Q: The target is a bacterial HicA family toxin from a type II toxin-antitoxin system: MKLPRDVSGADLAKRLGRLGYKITRQTGSHLRLSTSEHGQHHVTIPNHDPLKVGTLAGILGDVAAHFEISREELIQRLFG

The starting design is a 77-residue minibinder: DYSPKEQELIFLTFDIGVLARRIAKKGGPEIAKYYKYLAKYLIDKANKILEEGVTEESIEAYKKTKKKLEKELKKLQ

Computed backbone of the complex, before any changes:
Amino acid sequence: MKLPRDVSGADLAKRLGRLGYKITRQTGSHLRLSTSEHGQHHVTIPNHDPLKVGTLAGILGDVAAHFEISREELIQRLFG
Amino acid sequence: DYSPKEQELIFLTFDIGVLARRIAKKGGPEIAKYYKYLAKYLIDKANKILEEGVTEESIEAYKKTKKKLEKELKKLQ
């Protein structure tokens, strides 16, 4: 299983729609997303192209922890 | 594509961050030994990879995430 290079904030936000996330607020530099799937949860994504790898890993970790799913399952659902 | 070692460090960084979040959310003394063992395991694997020519961006992400995990581990004492 492979993590794609050069994921943008906008692309990640779109892919998170697969887990029920919707954009609830946008500033010039950040996107705030919310889901009610598996409980209420919010994430903030920098609107950068590409995201720094540390930022991507942090957001994905937060999402995986909320949904209580493995790294492999999350990456498959978002990028598979 | 990331090289295999770079991707391994990124995934270890991911797993370290998830562990930090689990400790922050649900840490307790009855499972503290397990969390400390798992943290050492992940950190030791990541440290071996740092010697193998990964990017500074990935190293920086790992070090930042490791610091968060260490902060949460101290709360279990």

How does it sit on the target?

A: Mainly along its first helix. Binder Phe11 lies against target Leu3, Arg71 and Ile75, and binder Phe14 against target Leu60, Gly61, Ala64, Arg71 and Leu74. Binder Asp1, Asp15 and Arg21 form salt bridges with target Lys2, Arg71 and Asp62, respectively. All structures and outcomes here are computed, with no experimental support.

Q: How would you categorise the binder mutant with leucine in place of Phe11 and threonine in place of both Phe14 and Ser58?

A: Strongly affinity-enhancing, as predicted, so it becomes the current lead. On the target, Leu11 keeps only Arg71 as a partner, while Thr14 keeps Leu60 and Arg71. In the binder's third helix, Thr58 rests on target Val53, which serine only grazed. This mutant alone cannot show which substitution helps.

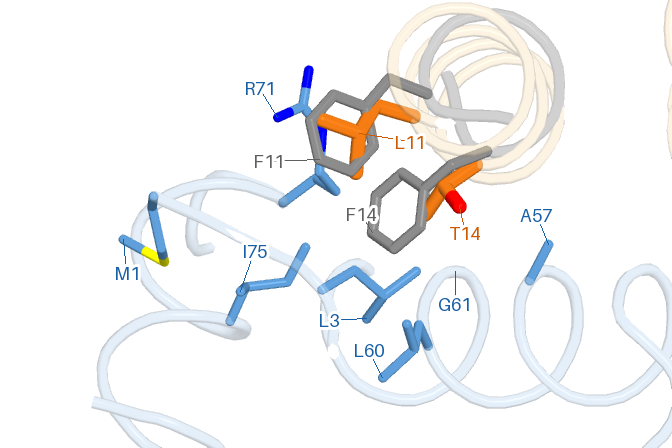
Threonine in place of Phe14 and leucine in place of Phe11, old side chains gray and new orange, with target residues including Leu3, Leu60 and Arg71 in blue. The close-ups each come from a single predicted structure, whose polar contacts are dashed; the description keeps to bonds found in a majority of the models.

Q: Is the effect of histidine in place of Ile10, isoleucine in place of Leu11 and lysine in place of Glu57 positive, negative or null?

A: Sharply negative for predicted affinity. In the current lead, Ile10 and Glu57 touch target Val53, and Leu11 meets target Arg71. The mutant cannot be placed reliably, so its contacts are unknown.

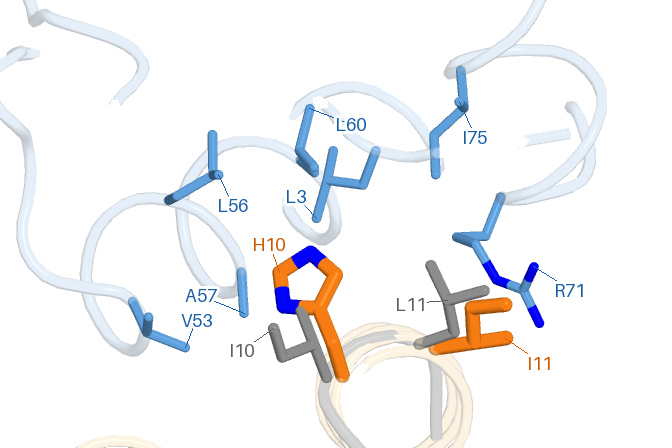
Isoleucine in place of Leu11 and histidine in place of Ile10, overlaid on the earlier pose near target Val53 and Arg71.

Q: Would phenylalanine in place of both Leu11 and Thr14, with glutamate in place of Arg21, be expected to raise or lower binding?

A: Lower it greatly, most likely. The rings regain most of their original contacts, but binder Glu21 puts a negative charge beside target Asp62, where arginine made a salt bridge. Repulsion may contribute, though it is not isolated here.

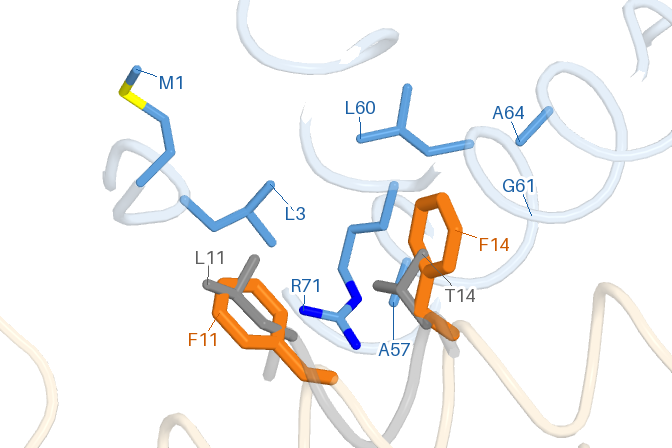
Phenylalanine in place of Thr14 and Leu11, near target Leu3, Leu60 and Arg71.

Q: Where does the mutant with glutamine in place of Leu11 stand?

A: Far behind the current lead in predicted binding. Leucine lay against target Arg71, while glutamine yields no dependable pose. A polar amide probably suits this largely hydrophobic patch poorly.

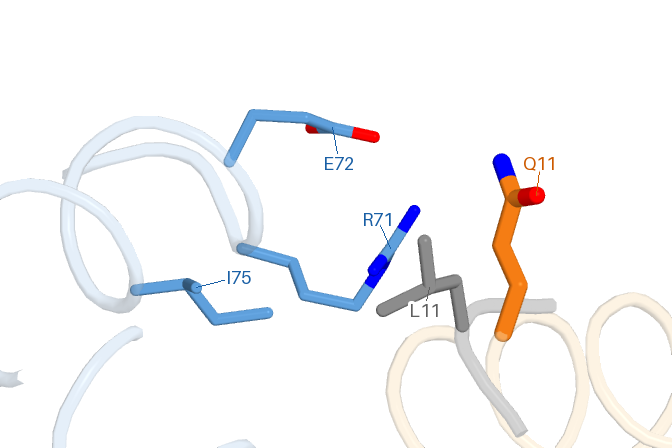
Glutamine in place of Leu11, near target Arg71, Glu72 and Ile75.

Q: What does phenylalanine in place of Leu11, alone, do to the strength of the complex?

A: It strengthens the modelled complex, and this mutant becomes the current lead, retaining Thr14 and Thr58. Leucine reached only target Arg71, whereas the ring also covers target Leu3 and Ile75, plausibly burying more hydrophobic surface.

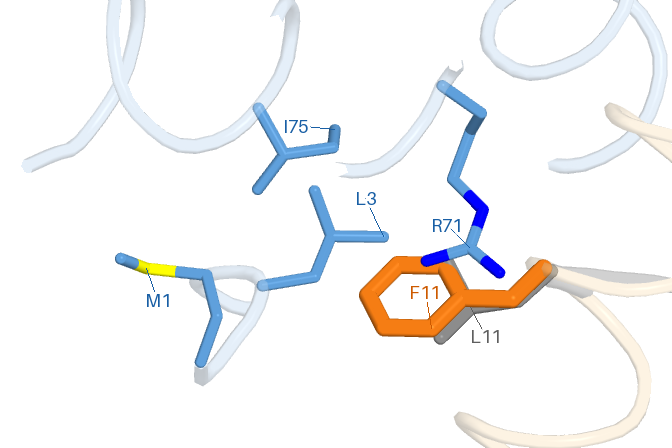
Phenylalanine in place of Leu11, near target Leu3, Arg71 and Ile75.

Q: How would you categorise histidine in place of Phe11, asparagine in place of Asp15 and proline in place of Glu57?

A: Strongly affinity-reducing in the prediction, with no trustworthy pose. Histidine is more polar than phenylalanine, asparagine lacks the charge that paired with target Arg71, and proline could disturb the binder's third helix. Any of these might matter.

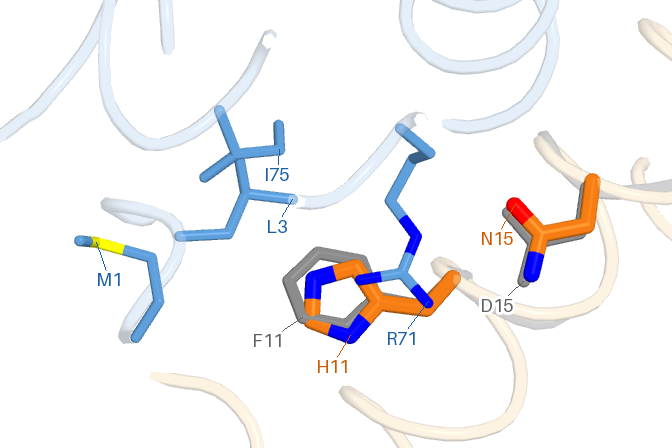
Histidine in place of Phe11 and asparagine in place of Asp15, overlaid on the earlier pose near target Leu3 and Arg71.

Q: Is the effect of phenylalanine in place of Thr14 positive, negative or null?

A: Negative, with a large predicted loss. The ring keeps threonine's contacts with target Leu60 and Arg71 and adds Gly61, Ala64 and Leu74. However, binder Tyr2, Gln7 and Ile10 lose their packing against target Val53, Lys2 and Leu3, respectively. Bulk here may stop the rest of the interface from settling.

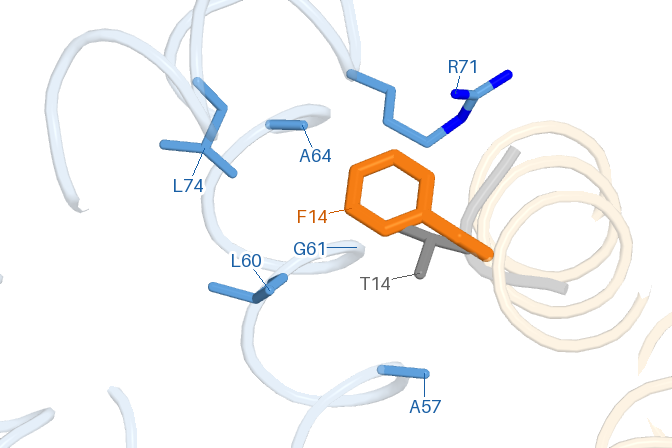
Phenylalanine in place of Thr14, near target Leu60, Ala64 and Leu74.

Q: Would glutamate in place of Arg21, alone, be expected to raise or lower binding?

A: Most likely lower it, and steeply. Arginine paired with target Asp62 and hydrogen-bonded to the backbone of target Gly58. Glutamate finds no stable partner, the pose shifts, and binder Thr14 loses its contacts. Charge repulsion is a plausible cause.

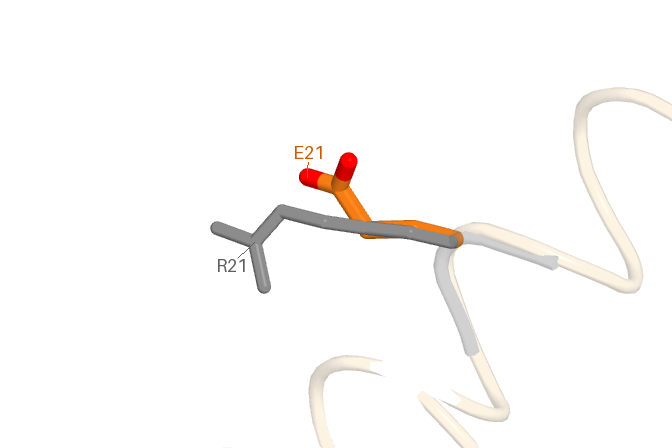
Glutamate in place of Arg21, with the old binder overlaid on the new pose and no target residue close enough to draw.

Q: Where does threonine in place of Gly17 leave the design?

A: About level with the current lead in predicted binding, so it is not kept. Glycine had no consistent contact, while threonine meets target Gly58 and Gly61. Binder Arg21 loses its hold on those same residues, perhaps cancelling the gain.

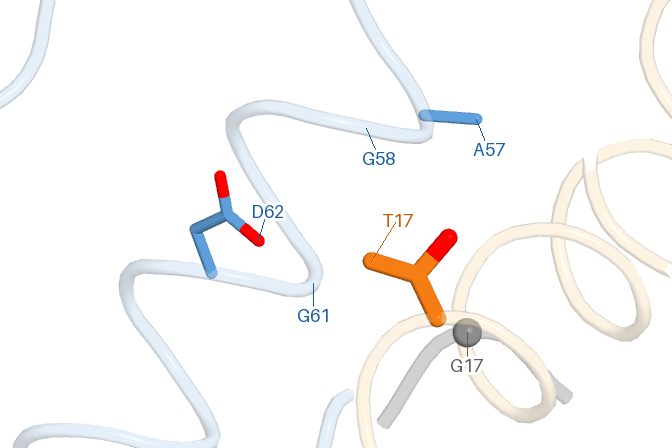
Threonine in place of Gly17, near target Gly58 and Gly61.

Q: What does valine in place of Thr13 do to the strength of the complex?

A: Nothing notable is predicted, and Thr13 stays. Valine sits against target Ala57, which threonine only brushed, but that small contact apparently adds little.

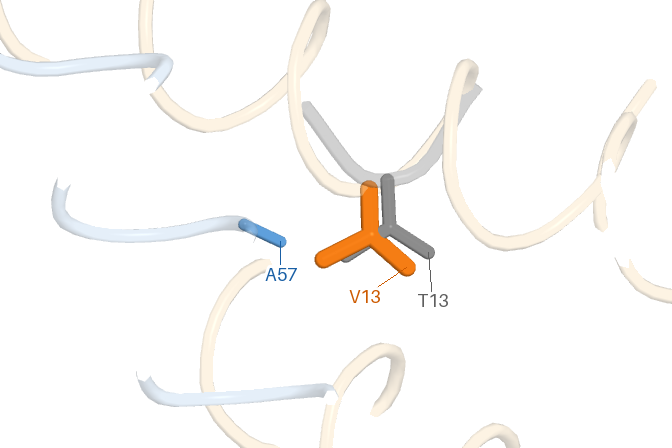
Valine in place of Thr13, beside target Ala57.

Q: Which category fits phenylalanine in place of Tyr2, tyrosine in place of Phe11 and asparagine in place of Asp15?

A: Affinity-reducing, by a wide computed margin. Binder Tyr2 lay against target Leu3, Arg5 and Val53. The mutant drops that hydroxyl, adds one at binder position 11 and removes the charge facing target Arg71. Without a credible pose, the cause stays open.

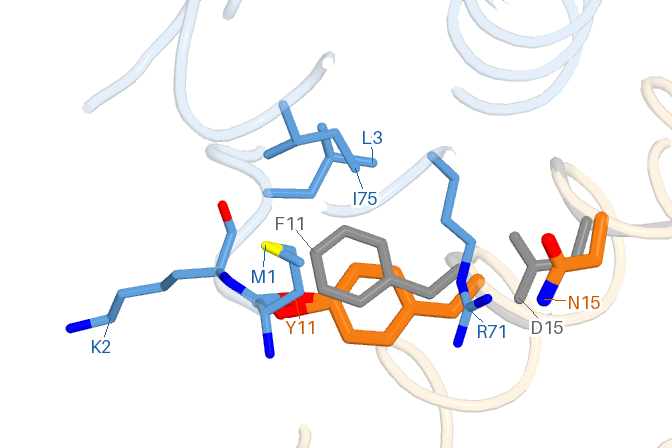
Tyrosine in place of Phe11 and asparagine in place of Asp15, near target Leu3, Arg71 and Ile75.

Q: Is the effect of methionine in place of both Tyr2 and Lys25, with isoleucine in place of Arg21, positive, negative or null?

A: Heavily negative, as modelled, and the placement is uncertain. Binder Lys25 had no regular partner, so losing the Tyr2 ring or the salt bridge to target Asp62 seems the likelier cause.

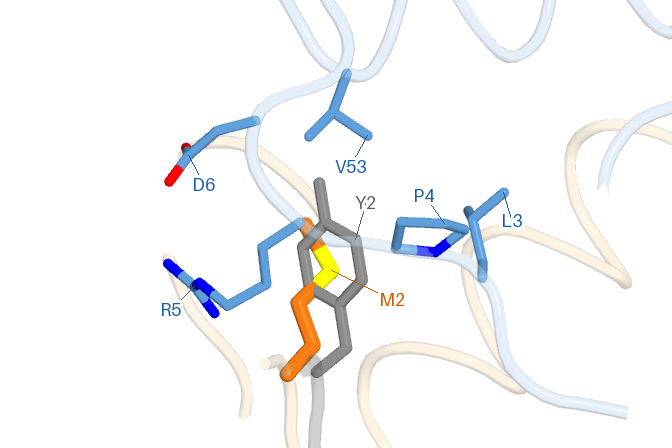
Methionine in place of Tyr2, overlaid on the earlier pose near target Leu3, Arg5 and Val53.

Q: Would glutamate in place of Gln7, serine in place of Glu57 and leucine in place of Ala61 raise or lower binding?

A: A large drop is expected, with no clear pose. Binder Gln7 hydrogen-bonded to the target backbone at Met1 and Leu3, as binder Glu57 did at Val53. Glutamate cannot donate hydrogen bonds, serine may be too short, and leucine may crowd target Gly54, which alanine skimmed.

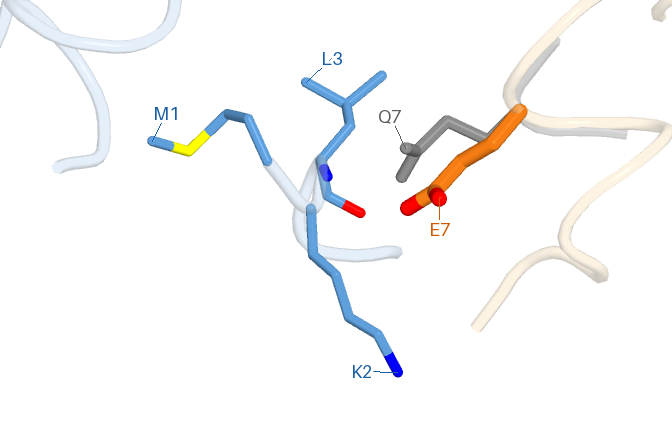
Glutamate in place of Gln7, overlaid on the earlier pose near target Met1, Lys2 and Leu3.

Q: Where does the mutant with methionine in place of Phe11, arginine in place of Thr14 and lysine in place of Arg21 stand?

A: Far behind the current lead in computed binding, and its contacts cannot be assigned. Methionine gives up the aromatic ring, arginine may crowd target Leu60, and lysine, though still positive, may not reproduce arginine's hydrogen bonding.

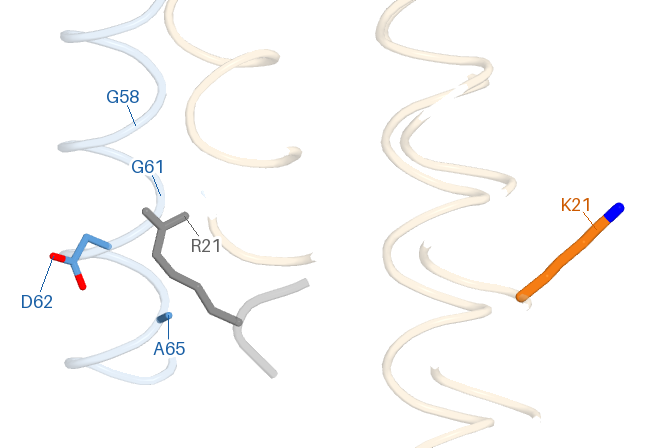
Lysine in place of Arg21, overlaid on the earlier pose near target Gly58 and Asp62.

Q: What do tyrosine in place of Phe11, glutamate in place of Asp44 and lysine in place of Glu57 do to the complex?

A: They are predicted to weaken it greatly, leaving no reliable pose. Binder Asp44, in the second helix, made no lasting contact, so suspicion falls on the added hydroxyl or the charge reversal beside target Val53.

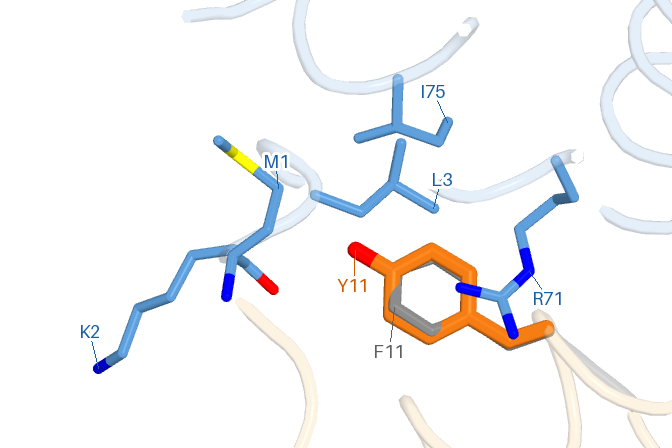
Tyrosine in place of Phe11, overlaid on the earlier pose near target Leu3, Arg71 and Ile75.

Q: How would you categorise valine in place of Gln7?

A: Strongly affinity-reducing, by prediction. Valine touches target Met1 and Leu3, but its side chain cannot make glutamine's hydrogen bonds to their backbone. Binder Phe11, Asp15 and Arg21 also lose contacts, suggesting that glutamine helps position the whole helix.

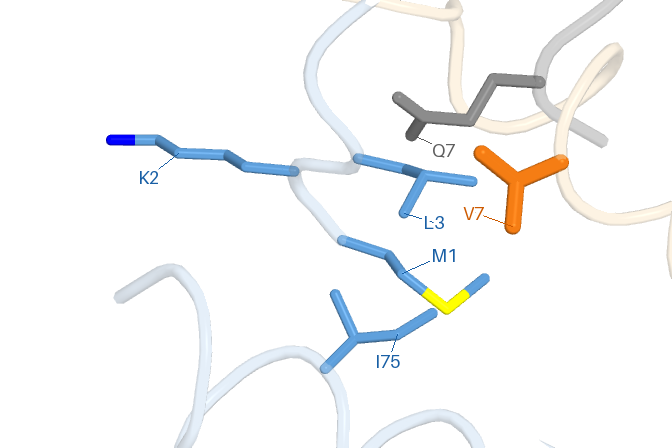
Valine in place of Gln7, near target Met1, Lys2 and Leu3.

Q: Which design is best overall?

A: The one with threonine in place of both Phe14 and Ser58. Its interface is confidently modelled, and its predicted binding is far better than the starting design's: DYSPKEQELIFLTTDIGVLARRIAKKGGPEIAKYYKYLAKYLIDKANKILEEGVTEETIEAYKKTKKKLEKELKKLQ

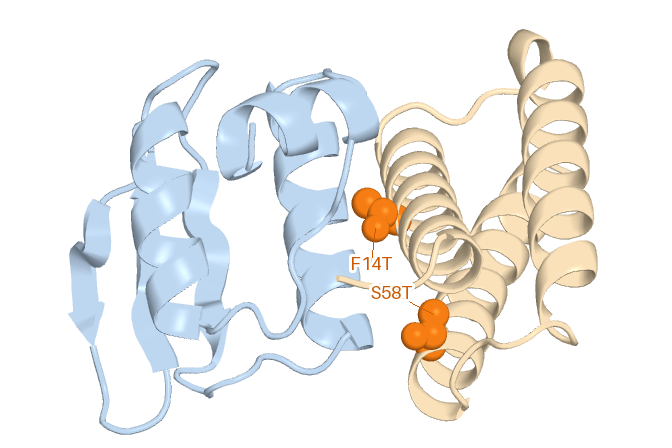
The final complex, target pale blue and binder pale orange, with the changed side chains, Thr14 and Thr58, as orange spheres.

Q: What does this target want from a binder?

A: The predictions favor a helix with glutamine at position 7 to hydrogen-bond to the target's N-terminal backbone, phenylalanine at 11 to cover target Leu3, Arg71 and Ile75, a compact threonine at 14 against target Leu60, and arginine at 21 to pair with target Asp62. Binder Asp15 pairs with target Arg71, and binder Tyr2, Ile10, Glu57 and Thr58 gather around target Val53, though none of these is tested alone.

They disfavor valine at binder position 7, polar side chains at 11, a bulky ring at 14 and a negative charge at 21. Extra packing at 13 or 17 brings no clear predicted gain, and a new contact can cost existing ones elsewhere.